# Stepwise mutation of an antibody Fv against a NUMOD4 domain-containing protein

Target, a NUMOD4 domain-containing protein from Cytophagales: MKTRQIVVGVNRVWDIDGYSTYFFDAKGAFYRFNARGEVIPLKRTMKRYTQGYVLKSRFFSLSQLRPMLRWHNRDEPAKNHPADF

Starting Fv (residues marked VH or VL, numbered sequentially along each chain): VH: QVQLVQSGAEVKKPGASVKVSCKASGYTFTDDFIHWVRQAPGQGLEWMGYINPKSGNTKYAQNFQDRVTMTRDTSISTAYMELSRLRSDDTAVYYCARSPPTADGASFDYWGQGTTVTVSS VL: DIVMSQSPSSLSASVGDRVTITCKSSQSIYYSGLLFNYLAWYQQKPGKSPKLLIYWADKLQSGVPDRFSGSGSGTDFTLTISSLQPEDFATYYCQQSDDGWTFGQGTKLEIK

A model of the two together, with the target as the first chain:
Amino acid sequence: MKTRQIVVGVNRVWDIDGYSTYFFDAKGAFYRFNARGEVIPLKRTMKRYTQGYVLKSRFFSLSQLRPMLRWHNRDEPAKNHPADF
Amino acid sequence: QVQLVQSGAEVKKPGASVKVSCKASGYTFTDDFIHWVRQAPGQGLEWMGYINPKSGNTKYAQNFQDRVTMTRDTSISTAYMELSRLRSDDTAVYYCARSPPTADGASFDYWGQGTTVTVSS
Amino acid sequence: DIVMSQSPSSLSASVGDRVTITCKSSQSIYYSGLLFNYLAWYQQKPGKSPKLLIYWADKLQSGVPDRFSGSGSGTDFTLTISSLQPEDFATYYCQQSDDGWTFGQGTKLEIK
Repeated sequence: MKTRQIVVGVNRVWDIDGYSTYFFDAKGAFYRFNARGEVIPLKRTMKRYTQGYVLKSRFFSLSQLRPMLRWHNRDEPAKNHPADF
Repeated sequence: QVQLVQSGAEVKKPGASVKVSCKASGYTFTDDFIHWVRQAPGQGLEWMGYINPKSGNTKYAQNFQDRVTMTRDTSISTAYMELSRLRSDDTAVYYCARSPPTADGASFDYWGQGTTVTVSS
Repeated sequence: DIVMSQSPSSLSASVGDRVTITCKSSQSIYYSGLLFNYLAWYQQKPGKSPKLLIYWADKLQSGVPDRFSGSGSGTDFTLTISSLQPEDFATYYCQQSDDGWTFGQGTKLEIK
């Protein structure tokens, strides 16, 4: 079992509809919260020539995820926020 | 089915104010943002700002910050843009446009028909 | 502010021609998380409001003819009309939505 990297100071930019513990930052990196509230970086995966991510043991392609994106700050239209570290 | 219907043309003198309305139908008004964009004769499109109809929160482009007020009345699904201290170079067509709060909604998918505002002595 | 520069400012073409219009942003508007760009294309006919054609740089809006296509990434983008039709004579605008909402200056496509 590999030691997991814990990331500090990541700003949430894009949330995933229906998957409240998963998010993207401004630079396009993907993360989730673990049970202890720690931010865990997640890698892009490949399934049958299709790029995507695994959320709660289910694979989603990039094209499936795009319409599920929701801007984290719901008081603003969707836009890119700089990450603060 | 989604429709944004704007108020009629206005003729104003310098120093006056104008208030343009944008009535939404065919969707839940409070789900999407309303942007205002203007176009001077023979010129390109200029973004002025947005309102979130759910909260009433606004953001204005820097060039309009001191003169524009955007409001809404959710009971009649209507957004408003008011521009004060009008100058002749404010003569333009004023559009409202909607955007959803999603990544694909960063684009303006539905536009009002436009409201011509003429500012002349 | 992200500045959007279109080229050419105007062009003349005939029905049936293949037309390309370019748009350049002053900084990258690419989002690597889901491999899209914060870039849209609009069509505007005289006396009418703009109409969305393309979003995410290369995704065709519903109801738009497939002779329209978008390409490019990062700072350099292209709108292509594969076989020009009489109803395509209009002004075309690109727009970024990465930081604020800014439009290119427009490209007027006229009948030759």

All structures and outcomes were computed predictions, and none was measured in the laboratory.

## Step 1: VH K59G

VH K59G left predicted affinity about the same and was not kept. VH Lys59 had no stable target contact to lose, although the variant could not be placed reliably.

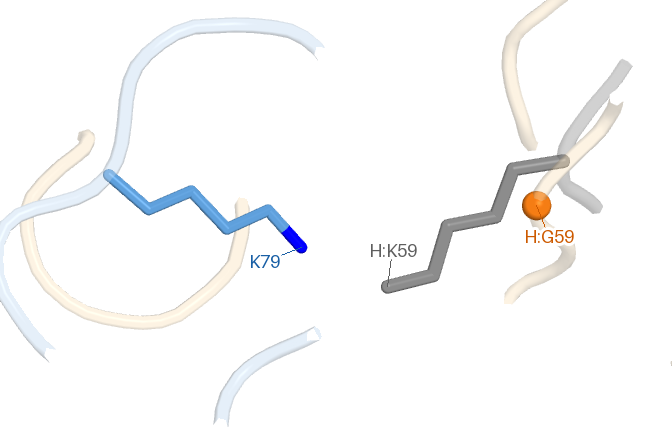
VH K59G and target Lys79, with the old side chain gray, the new one orange and the target residue blue. In every panel, a dashed line is a polar contact in that particular model; the text follows the consensus of the predictions, so the two can differ.

## Step 2: VL F36Y

VL F36Y lowered predicted affinity and was dropped. VL Phe36 had packed against target Leu69. A hydroxyl may suit that nonpolar contact poorly, but the variant's binding mode was uncertain.

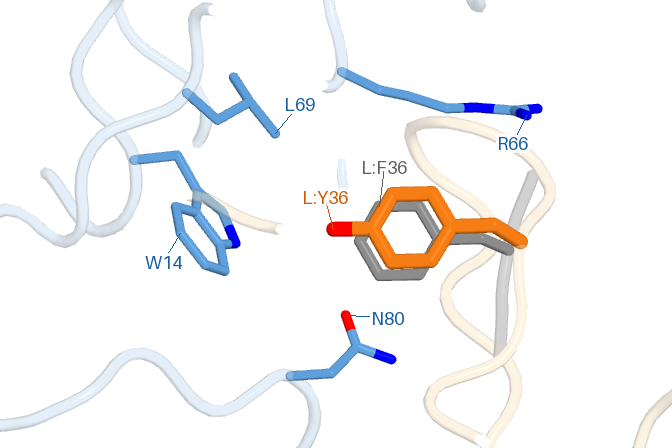
VL F36Y with target Trp14, Arg66, Leu69 and Asn80.

## Step 3: VH F33Y and VL L35E

With VH F33Y and VL L35E, predicted affinity increased greatly, and both entered the baseline. Whereas VH Phe33 had no lasting contact, the tyrosine lay against target Trp71 and hydrogen-bonded to Asn73. VL Glu35 kept the leucine's contact with target Leu62 and its backbone hydrogen bond to Arg66, while its carboxylate added a salt bridge to Arg44. Either mutation, or both, could explain the gain.

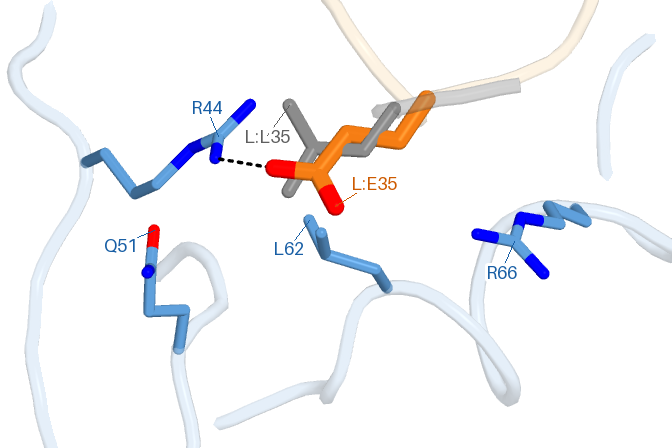
VL L35E with target Arg44, Gln51, Leu62 and Arg66.

## Step 4: VH A106L

The VH A106L variant was predicted to bind more tightly and became the baseline. The alanine in CDR-H3 had not engaged the target, but leucine reached target Trp14 and Trp71, probably burying more of their aromatic surface.

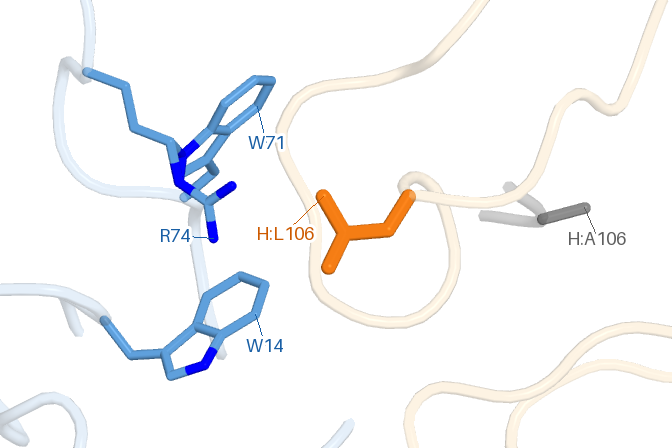
VH A106L with target Trp14, Trp71 and Arg74, the old binder superposed on the new pose.

## Step 5: VH P101L and VL L34Q

Predicted affinity decreased sharply with VH P101L and VL L34Q, and neither was retained. VL Leu34 had nestled among target Phe24, Tyr53, Leu62, Leu65, Arg66 and Leu69, while VH Pro101 had shared a backbone hydrogen bond with target Trp71. A polar amide plausibly suited the leucine's largely hydrophobic pocket badly, but no dependable complex emerged, and the two effects were not separated.

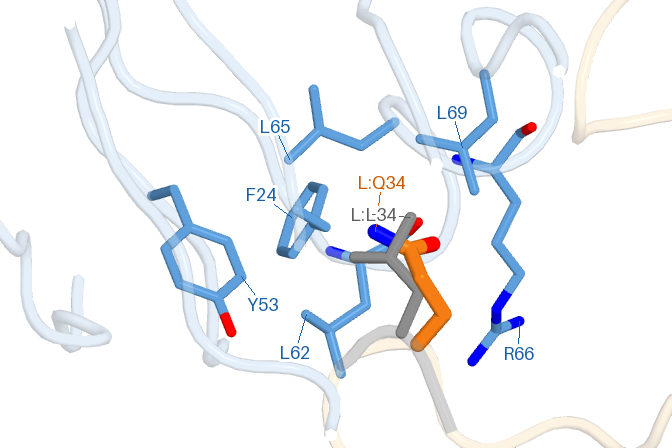
VL L34Q, superposed on the earlier pose, with target Phe24, Tyr53, Leu62 and Leu69.

## Step 6: VL L34K and VL E35L

The variant carrying VL L34K and VL E35L was predicted to bind much more weakly and was discarded. It replaced the pocket leucine with a charged residue and removed the carboxylate that paired with target Arg44. Both changes may have been costly, though the new geometry was unresolved.

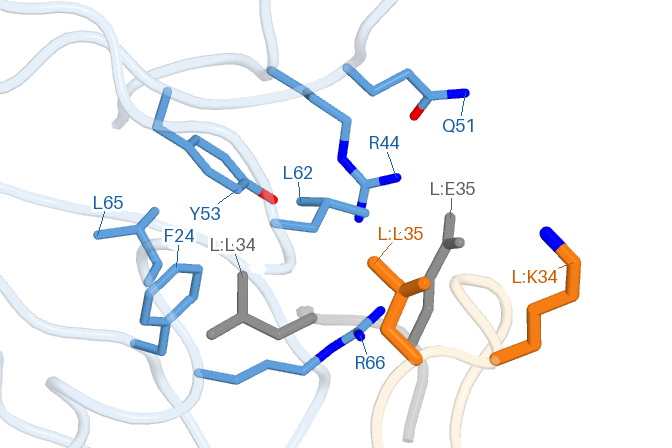
VL L34K and VL E35L, superposed on the earlier pose, with target Phe24, Arg44, Leu62 and Arg66.

## Step 7: VH P100R and VL A57G

Predicted affinity was higher with VH P100R and VL A57G, which were carried forward. Neither position touched the target consistently, before or after, so direct contacts did not explain the gain. Elsewhere, VH Asn57 gained a hydrogen bond to target Asp75, and VL Lys59 no longer sat near the like-charged target Arg66.

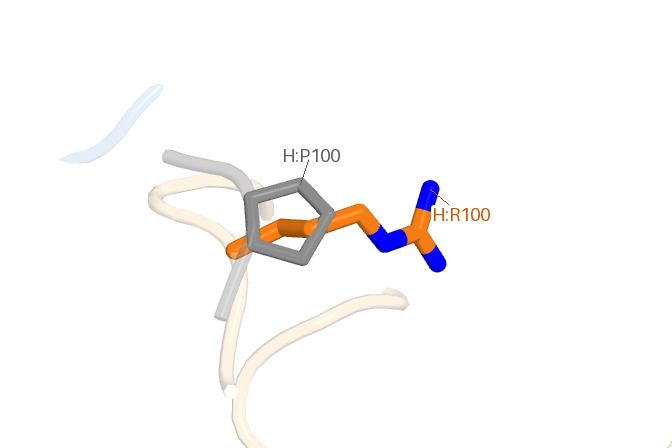
VH P100R, with no target residue near enough to be drawn.

## Step 8: VL W56Q

VL W56Q decreased predicted affinity, so the tryptophan stayed. Its broad ring had rested against target Arg66, which glutamine only grazed, suggesting that this packing was useful.

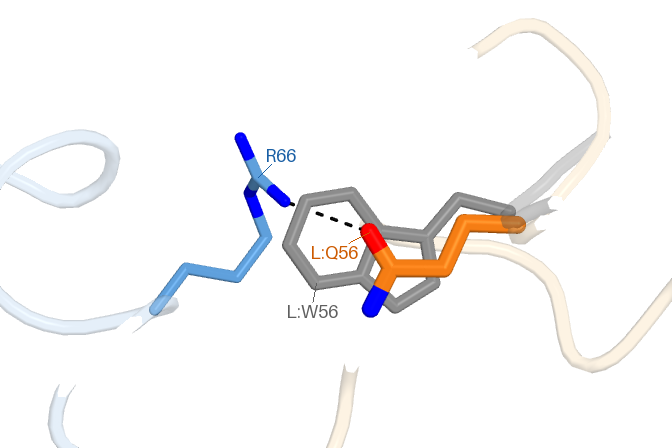
VL W56Q with target Arg66.

## Step 9: VL Y31D

Predicted affinity was far lower with VL Y31D, which was rejected. VL Tyr31 had covered target Trp14 and Gly28 and hydrogen-bonded to the Asp25 backbone. Aspartate hardly reached this surface and was probably too short and polar for it. Nearby, VL Leu34 and VL Phe36 also lost packing contacts.

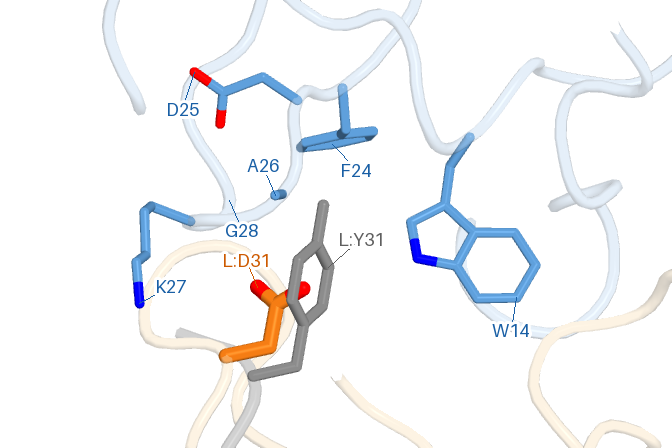
VL Y31D with target Trp14, Asp25 and Gly28.

## Step 10: VH P101L and VL L34I

Combining VH P101L with VL L34I lowered predicted affinity, and the baseline stood. VH Leu101 preserved the backbone bond to target Trp71. VL Ile34 stayed in the pocket but lost target Tyr53 and Leu65, and VL Phe36 lost target Leu69. Altered branching may have loosened the fit, although replacing the proline could also have contributed.

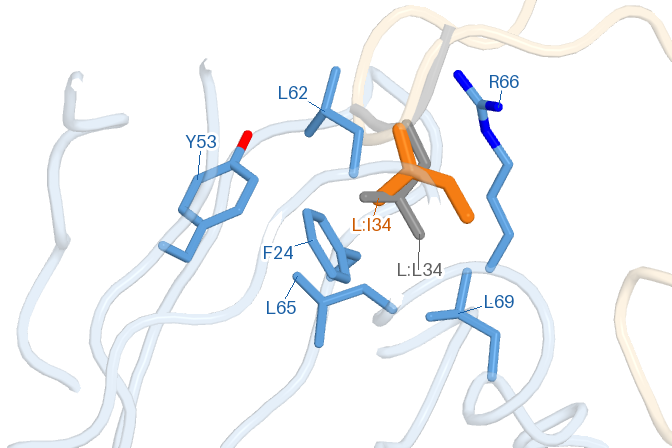
VL L34I with target Phe24, Tyr53, Leu62, Leu65 and Leu69.

## Step 11: VH Y33F and VH A103P

With VH Y33F and VH A103P, the Fv was predicted to bind more weakly, and both were dropped. VH Phe33 still met target Trp71, and VH Pro103 still met target Trp14 and Leu69. However, proline has no amide hydrogen, and the alanine's backbone hydrogen bond with Leu69 disappeared. This was a possible cause, but it was not tested alone.

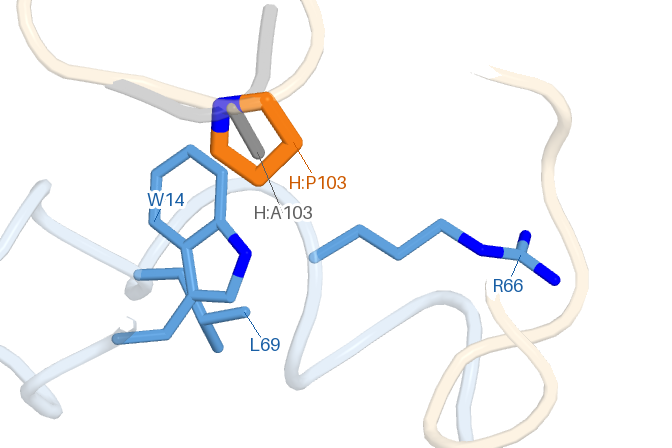
VH A103P with target Trp14, Arg66 and Leu69.

## Step 12: VH Y33R and VL S32R

VH Y33R with VL S32R made little difference to predicted affinity, and the baseline was unchanged. VH Arg33 gave up target Trp71 and merely brushed Phe85, while VL Arg32 kept the serine's hydrogen bonds to target Lys27 and Arg44. The contacts did not reveal why the lost packing was tolerated.

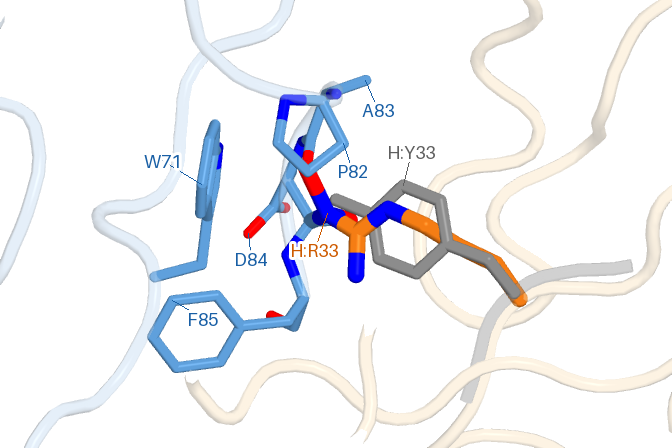
VH Y33R with target Trp71, Asp84 and Phe85.

## Step 13: VL Y31M

VL Y31M increased predicted affinity and joined the baseline. Methionine gave up the tyrosine's contacts with target Trp14 and Asp25, settling against Phe24, Lys27 and Gly28. The backbones of VL Ser28, VL Ser32 and VL Gly33 gained hydrogen bonds to target Lys27. A flexible, nonpolar side chain may have let CDR-L1 fit this target loop more closely.

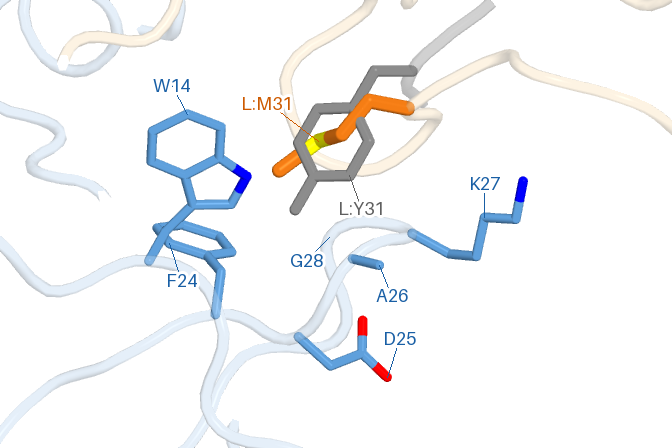
VL Y31M with target Trp14, Phe24, Lys27 and Gly28.

## Step 14: VL M31F and VL L34V

Predicted affinity was essentially unchanged by VL M31F and VL L34V, which were not adopted. VL Phe31 added contacts with target Trp14 and Ala26, whereas the smaller VL Val34 lost target Tyr53 and Leu69 but packed against Arg66. Gains and losses may have cancelled.

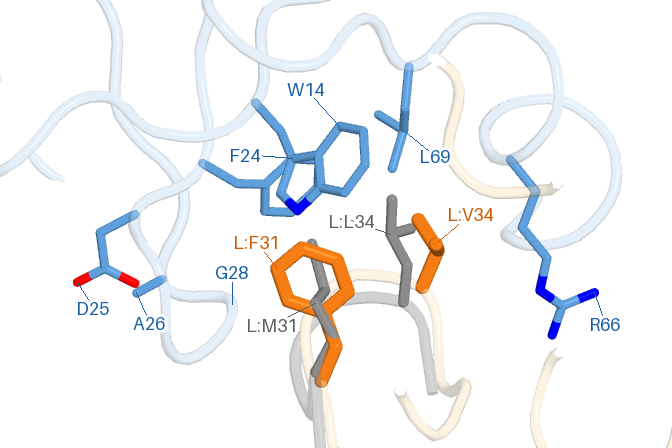
VL M31F and VL L34V with target Trp14, Phe24, Ala26, Arg66 and Leu69.

## Step 15: VH T102S and VL M31D

VH T102S and VL M31D together gave a much lower predicted affinity and were discarded. VH Ser102 maintained the contact with target Arg70. VL Asp31 only skimmed the target, and VL Ser28 and VL Ser32 lost backbone bonds to target Lys27. Aspartate was the likelier cause, given its effect alone in step 9.

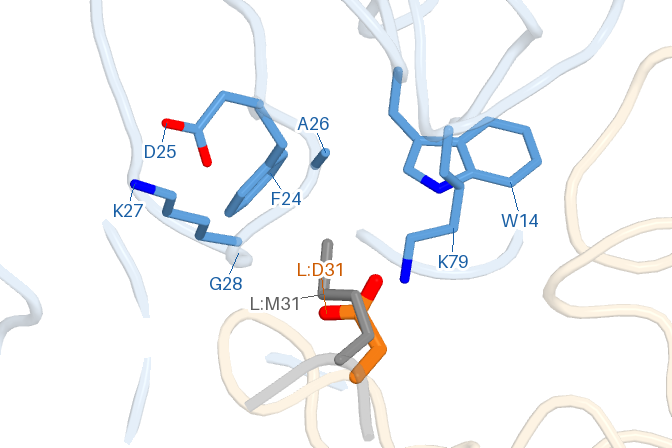
VL M31D with target Trp14, Lys27, Gly28 and Lys79.

## Step 16: VH S107A and VL M31Y

The Fv bearing VH S107A and VL M31Y was predicted to bind more weakly and was not kept. VH position 107 made no persistent contact in either form. VL Tyr31 recovered target Trp14 and Asp25, but VL Ser28 and VL Ser32 lost backbone bonds to target Lys27. This was consistent with reversing step 13, although an effect of VH S107A could not be excluded.

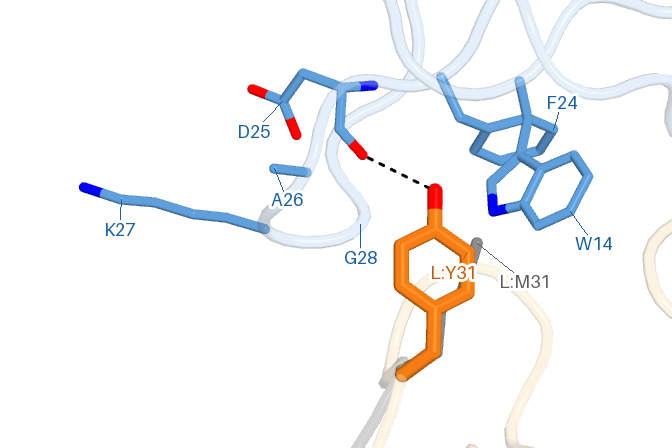
VL M31Y with target Trp14, Asp25, Ala26 and Lys27.

## Final design and target preferences

The best design came from step 13 and was predicted to bind far more tightly than the starting Fv. It carried F33Y, P100R and A106L in VH, and Y31M, L35E and A57G in VL.

Final Fv: VH: QVQLVQSGAEVKKPGASVKVSCKASGYTFTDDYIHWVRQAPGQGLEWMGYINPKSGNTKYAQNFQDRVTMTRDTSISTAYMELSRLRSDDTAVYYCARSRPTADGLSFDYWGQGTTVTVSS VL: DIVMSQSPSSLSASVGDRVTITCKSSQSIYMSGLEFNYLAWYQQKPGKSPKLLIYWGDKLQSGVPDRFSGSGSGTDFTLTISSLQPEDFATYYCQQSDDGWTFGQGTKLEIK

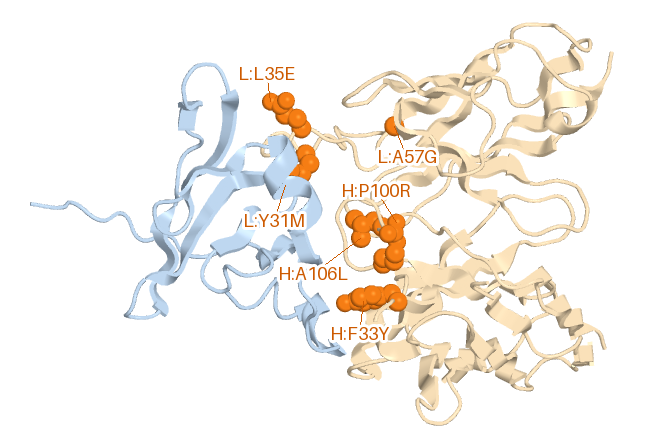
The final complex, with the target pale blue, the binder pale orange and the mutated side chains as orange spheres.

In VL, the predictions favored a nonpolar residue at position 34, with leucine filling the pocket around target Phe24, Leu62 and Leu69. Position 31 called for a sizeable uncharged side chain, with methionine preferred to tyrosine. Also favored were VL Phe36 on target Leu69, VL Trp56 on target Arg66 and, from paired mutations only, acidic VL Glu35 opposite target Arg44.

In VH, they favored hydrophobic bulk at position 106 against target Trp14 and Trp71, alongside the backbone pairing of VH Pro101 with Trp71. VH Tyr33 and VH Arg100, like VL Gly57, arrived in pairs, so their individual value remained uncertain.

The predictions argued against aspartate at VL 31, tyrosine at VL 36 and glutamine at VL 56. Less conclusively, they disfavored polar or charged residues at VL 34, leucine at VH 101 and proline at VH 103.